Reshaping a nanobody against a bacterial STAS domain

The surface this nanobody covers, on a bacterial STAS domain-containing protein, is mostly helical, with a hydrophobic patch lying between polar loops and a run of acidic side chains. Every structure and effect described here is computed, the effects coming from how a prediction model rates the interface, and none is measured.

Target: MSTESIPVTVNGKVAIVTAPSYVNEKSAEAISEECSGLITDGVSLILIDMKECRMVNSVGVAIIIEIIEVLDEQGGSLGFCSLSETIAKTFQIMGLKELAGMYSDQEEALAALAAA

Starting nanobody: QVQLQESGGGTVQPGGSLKLSCSAAPEYRSRLVIVGWFRQAPGQEREFVAGILWKSGITYYADSVKGRFTISRDNAMNAVYLQMNSVKAEDTAVYYCAALLLPRDPDSNYLNFYWGQGTQVTVSS

Here is the predicted structure of the unmutated complex.
């Protein structure tokens, strides 16, 4: 049995959510629950830190897309940072770069999102 | 295997217009997550052009085509269109329809991203 812990930290106006090694239905639902709570609390800028993430599947991506849609509807935005080369290329091929920011690391992401 | 059928490719003059179509069989409708258009010029990697998030209908575009290309869908036909206006020489490429689908088995480890066969668009005088 794995413990589904989705670390969340806040830096200024940005909430940072750390994705697990495999983003699938279960883990993406856990991420979505954290994001929903943050959005309810008035957070409009969410950064998903992908530094530990090695793999994503279709259901996981679909749930992340739903989070992007909710944030966009609320006037906020979603970003990703620290994507592996493989996942970054996959997200770029899917066109997700046009829906969410993609940054090399948290520092770059926070600077970009703070300036917005 | 999912079959996506593109049509509408051909030769068009610079500044002209062309409309591409892509269709998927009706049984895939409830599984569609993203449907989009991609392109690949000789010697280059395949790049994103335009996409539509199937559930919400939100459309999104690569910067290189914003304001010139429009993606749309026909809900009744499971069809997606790419209206290409003000075309440029650099738009010459094979255009692929592609889709991300939910798997039949929700425990699937696969990324269910499927491509059509491609249709050639050539912009020349």

Numbering runs sequentially along each chain, not by an antibody scheme. At the start, the binder's CDR2 faces the target's Ile65, Glu66 and Glu69, CDR3 wraps around the target's Asn57 to Val61, and framework aromatics rest on its Ile93 to Glu98. Substitutions are always in the binder, and each design is built on the running best and compared with it.

1. What does I58L, a swap of isomers in CDR2, do? Predicted binding is about the same. The binder's Ile58 only grazes the target's Glu69 and Asp72, while leucine rests against Asp72. Moving a methyl group beside acidic residues seems to matter little, and the starting design remains the running best.

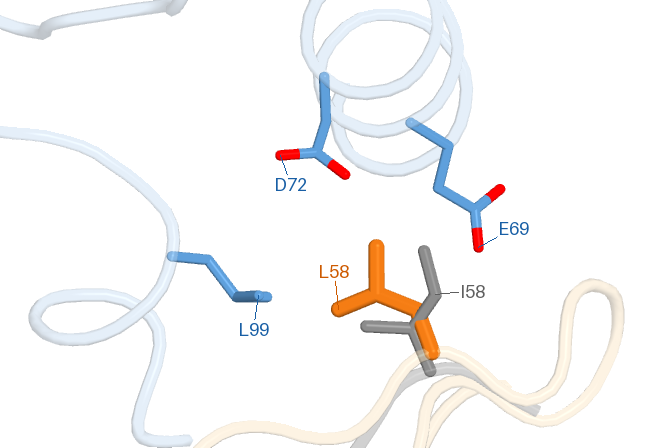
I58L near the target's Glu69, Asp72 and Leu99, with the old side chain gray, the new one orange and target residues blue. These views use one predicted model apiece and draw its polar contacts as dashes; the discussion ignores those that don't recur across predictions.

2. How does the binder fare with Y60R, P103V, N109S and F113Y? It is predicted to bind far more weakly, and the model cannot place it reliably. Beforehand, the binder's Tyr60 hydrogen-bonds to the backbone of target Met94 and lies against Gly95, Glu98 and Leu99. Binder Pro103 touches target Val59, binder Asn109 bonds to target Tyr22, and binder Phe113 covers target Ile93 and Met94. Any of the four substitutions could be responsible, and all are dropped.

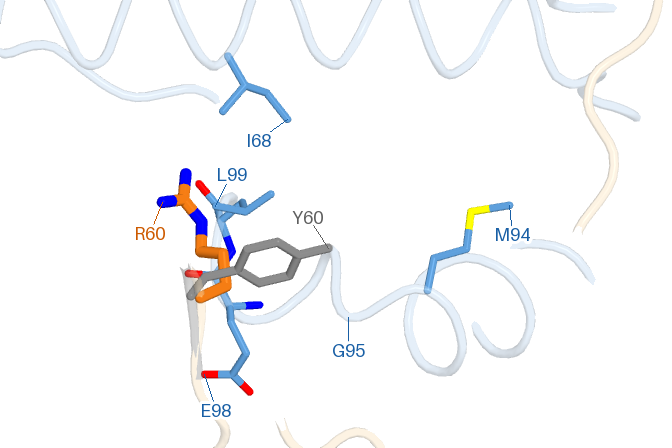
Y60R laid onto the earlier design's pose, near the target's Met94, Gly95, Glu98 and Leu99.

3. What happens when CDR3 takes N109S, Y110G and F113L? The prediction hardly moves, so the running best stands. Binder Ser109 loses the hydrogen bond to target Tyr22, and binder Leu113 only brushes target Ile93. Binder Gly110 still bonds to target Ser58, since that bond uses the backbone. The three original side chains appear dispensable here.

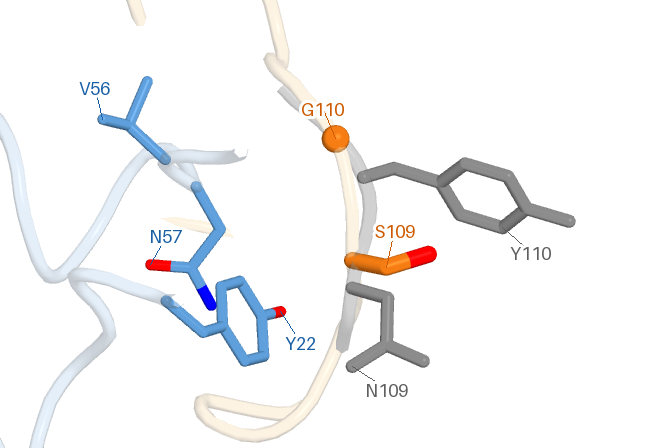
Y110G and N109S near the target's Tyr22, Val56 and Asn57.

4. Where do L53V, I58L, S108D and N109D leave the design? It comes out ahead in the prediction and becomes the running best. Binder Val53 keeps target Ile65 but lets go of Glu69 and Leu99, while binder Leu58 lies against Glu69. The two new aspartates give up hydrogen bonds to the target's Asn57 and Tyr22. Binder Asp107 no longer sits close to target Glu25, which may ease repulsion, but the contacts do not clearly explain the gain.

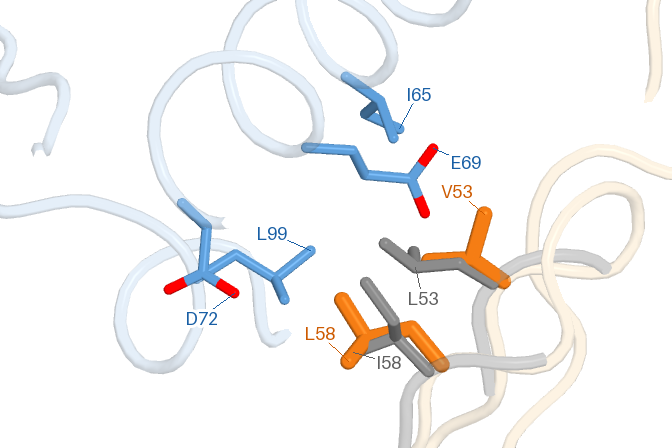
L53V and I58L near the target's Ile65, Glu69, Asp72 and Leu99.

5. What about a positive charge in CDR3, through L102R? This is expected to reduce affinity, and it is not kept. Like the leucine, binder Arg102 touches target Val59, and it adds a salt bridge to Glu25. Elsewhere, though, binder Ile34 slides from target Ile65 to Ala62, and binder Phe38 leaves target Met94. An exposed ion pair may be poor payment for disturbed hydrophobic packing.

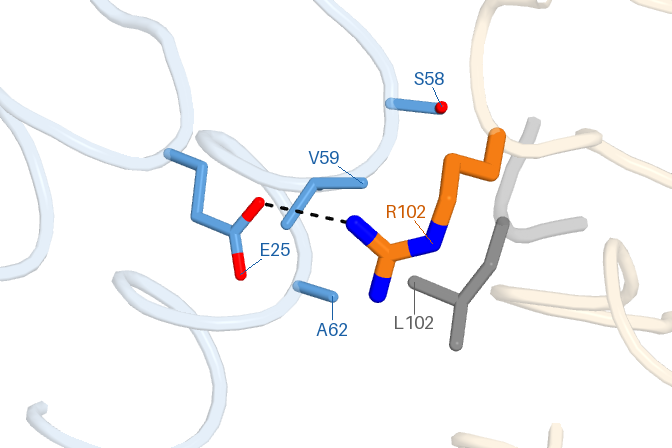
L102R near the target's Glu25, Ser58, Val59 and Ala62.

6. How do V53I, S56Y and L102H work together? They are predicted to diminish binding greatly, and none is carried forward. Binder Ile53 adds target Ala62 to its Ile65 contact, and binder His102 stays on target Val59. Binder Tyr56 leans on target Glu66, giving up the serine's hydrogen bond to Glu69, and the salt bridge from binder Lys55 to Glu66 disappears. Losing two polar links to the acidic helix is a plausible cause.

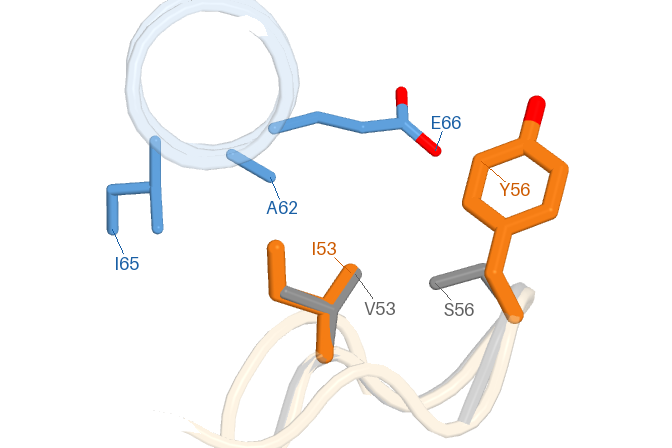
V53I and S56Y near the target's Ala62, Ile65 and Glu66, with the old binder laid onto the new pose.

7. What does the aromatic ring of L100F bring to CDR3? The design falls behind in the prediction and is set aside. Binder Leu100 touches the target's Val61 and Met94, and phenylalanine extends this to Ser58 and Ile65. Meanwhile, a backbone hydrogen bond to target Ser58 is lost at binder Leu101 and gained at binder Tyr110. The ring suits this greasy patch chemically, so the contacts leave the decline unexplained.

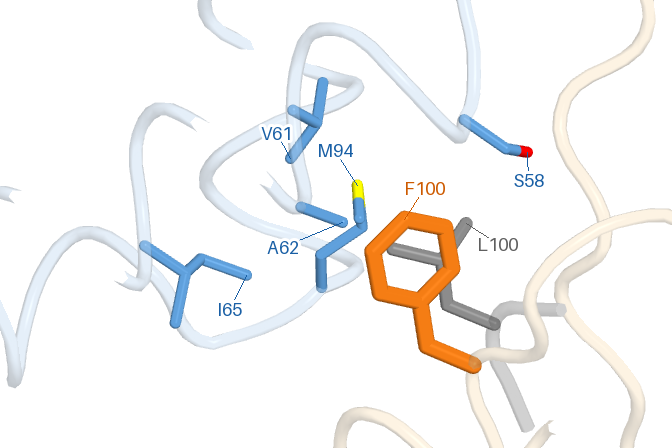
L100F near the target's Ser58, Val61, Ile65 and Met94.

8. What follows from removing a CDR3 side chain with N112G? Expected affinity is essentially unchanged, as is the running best. Binder Asn112 bonds to target Ser58 through both backbone and side chain, and glycine keeps the backbone bond. The side-chain bond seems to add little, perhaps because water can replace it.

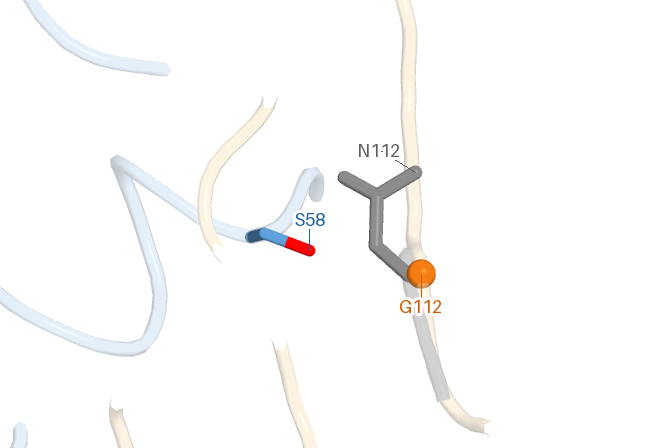
N112G beside the target's Ser58.

9. And if S56R, L100F and L111V arrive together? The design is predicted to bind more tightly and takes over as the running best. Where serine had one hydrogen bond to target Glu69, binder Arg56 forms salt bridges with Glu66 and Glu73 and holds Glu69 through its backbone, as binder Gly57 now does too. Binder Phe100 spreads over the hydrophobic patch as before, and binder Val111 releases target Val56 while keeping Asn57, Thr90 and Met94. Since L100F alone is unfavorable, its partners probably supply the gain or change how the ring fits. Arginine's match to the acidic helix is an appealing explanation, but is not tested separately.

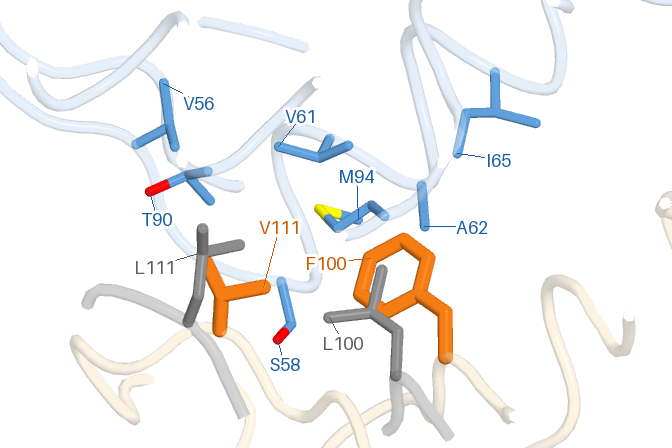
L111V and L100F near the target's Val56, Val61, Ile65, Thr90 and Met94.

10. What is the effect of L58G, L101W, P106T and Y110F? They are expected to reduce affinity sharply and are discarded. Binder Gly58 keeps a backbone bond to target Glu69 but loses the leucine's packing against Glu69, Asp72 and Leu99, and the binder's Arg56 and Gly57 lose their backbone bonds to Glu69. The three CDR3 substitutions alter their own contacts little. This points to a loosened CDR2, without proving it.

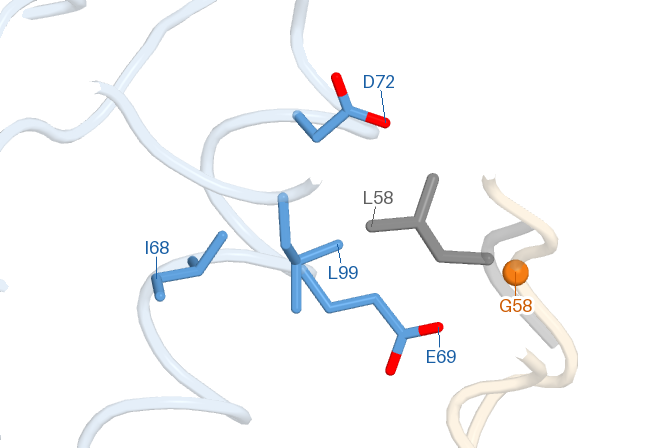
L58G near the target's Ile68, Glu69, Asp72 and Leu99.

11. How does the prediction respond to K55Y, L102R and N112Y? The design is predicted to bind more weakly, so the running best holds. Binder Tyr55 lies against the target's Glu66 and Glu69 but cannot make the lysine's salt bridge. Binder Arg102 moves off target Val59 to touch Ala62 and pair with Glu66, which binder Arg56 no longer bridges. Binder Tyr112 retains only the backbone bond to target Ser58. Two salt bridges are traded for one, which may contribute.

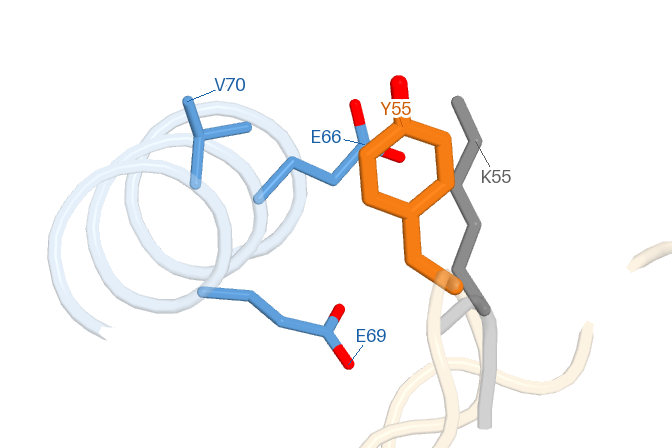
K55Y near the target's Glu66, Glu69 and Val70.

12. What comes of L101I, D108F and V111T, all in CDR3? The design comes out about level in the prediction and is not adopted. Binder residue 101 loses a marginal touch on target Ser58, and binder residue 108 loses a backbone bond to target Asn57. The more polar binder Thr111 withdraws from the target's Asn57, Thr90 and Met94. Why these losses cost so little is not evident from the contacts.

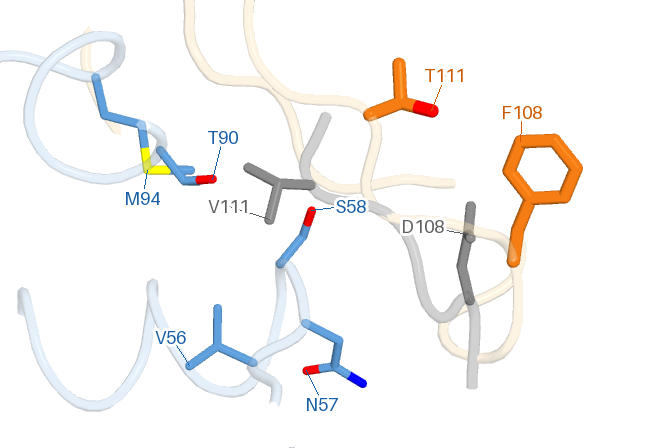
V111T and D108F near the target's Asn57, Ser58, Thr90 and Met94.

13. Where do L58F, F100A and P103E take the binder? It ends up far behind in the prediction, in a shifted pose, and all three are dropped. Binder Phe58 retains only packing on target Glu69, and binder Ala100 is too short to cover the target's Val61 and Ile65. Binder Glu103 gains hydrogen bonds to target Ser58 but leaves Val59. New polar bonds apparently cannot replace so much nonpolar contact.

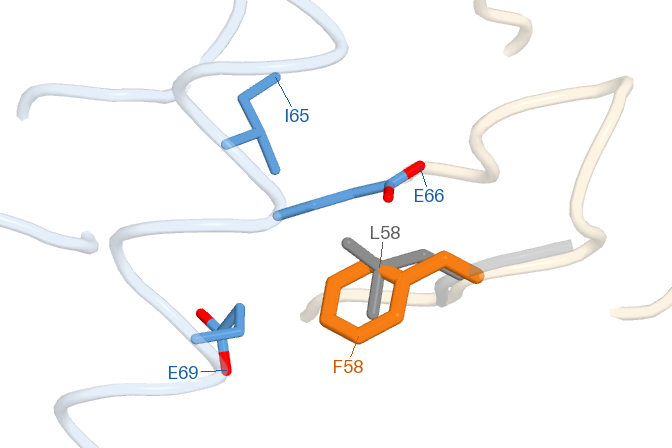
L58F near the target's Ile65, Glu66 and Glu69, with the old binder laid onto the new pose.

14. What do the polar substitutions V53H, L58N, Y60K and P103H do? They are predicted to diminish binding severely and are not retained. Binder Asn58 hydrogen-bonds to the target's Glu69 and Glu73, and binder Lys60 pairs with target Asp72 while leaving Glu98. However, binder His53 loses the target's Ile65 and Leu99, Asn58 also loses Leu99, and binder His103 trades target Val59 for a backbone bond to Ser58. Even beside the acidic helix, hydrophobic cover seems to matter.

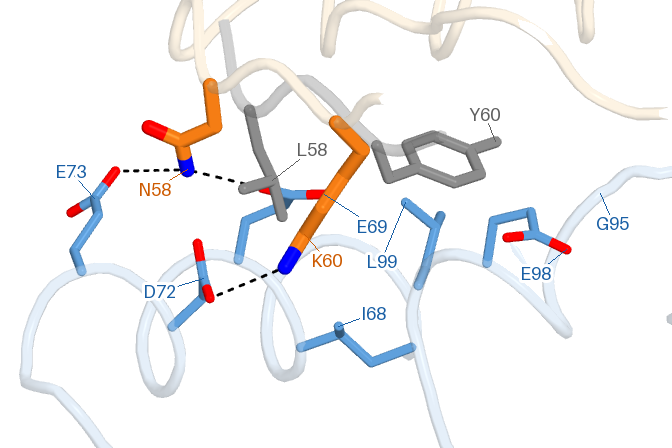
L58N and Y60K near the target's Glu69, Asp72, Glu73, Glu98 and Leu99.

15. What difference does the hydroxyl of F100Y make? Predicted binding stays much the same, and phenylalanine is retained. Binder Tyr100 covers the same target residues, Ser58, Val61, Ile65 and Met94, and adds a hydrogen bond to the Ser58 backbone. That bond may merely repay the cost of taking the hydroxyl out of water.

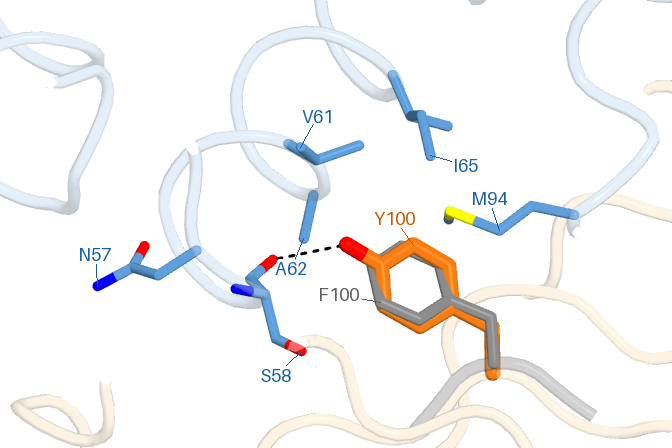
F100Y near the target's Ser58, Val61, Ile65 and Met94.

16. What does one more carbon, through V111I, do? It is expected to enhance affinity and is kept. Binder Ile111 holds the target's Asn57 and Met94, gives up Thr90 and reaches Val56. A closer hydrophobic fit is plausible, though only tentatively, since the original leucine also reached Val56 and threonine was tolerated in design 12.

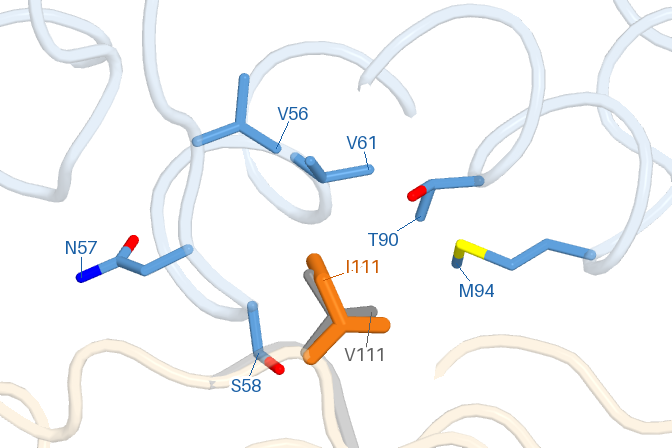
V111I near the target's Val56, Asn57, Thr90 and Met94.

Design 16 is the best overall, with a confidently modelled interface, and is predicted to bind far more tightly than the start. It carries L53V, S56R, I58L, L100F, S108D, N109D and L111I.

Final nanobody: QVQLQESGGGTVQPGGSLKLSCSAAPEYRSRLVIVGWFRQAPGQEREFVAGIVWKRGLTYYADSVKGRFTISRDNAMNAVYLQMNSVKAEDTAVYYCAAFLLPRDPDDDYINFYWGQGTQVTVSS

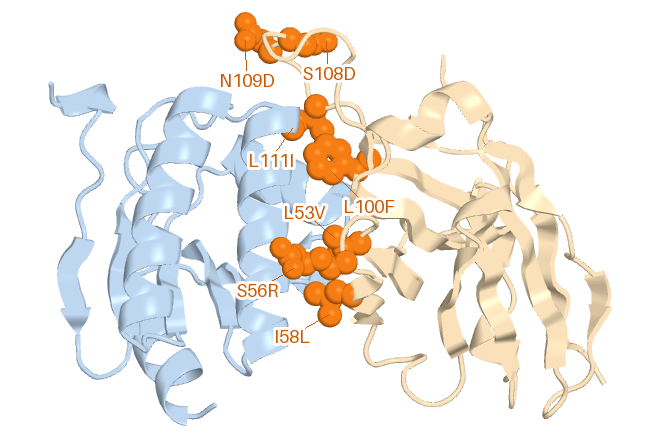
The whole final complex, with the target pale blue, the binder pale orange and side chains that differ from the start as orange spheres.

What does this target want from a binder? The predictions favor nonpolar cover for its Val61, Ile65, Met94 and Leu99, supplied by the binder's Val53, Leu58, Tyr60, Phe100 and Ile111 together with framework Phe38. Phenylalanine and tyrosine serve equally at binder position 100, although the ring appears in a gain only alongside other substitutions. The target's Glu66, Glu69 and Glu73 are well matched by positive side chains at binder positions 55 and 56 and by CDR2 backbone hydrogen bonds. Around target Ser58, backbone bonds persist while the side chains at binder positions 110 and 112 can be spared.

The predictions also favor leaving the binder's Leu102 and Pro103 on target Val59. Every design that replaces either falls behind, as does every one that replaces binder Tyr60 or Leu58, though only L102R is tested alone. They disfavor trading hydrophobic packing for extra salt bridges or hydrogen bonds, so each new contact should be weighed against what it displaces.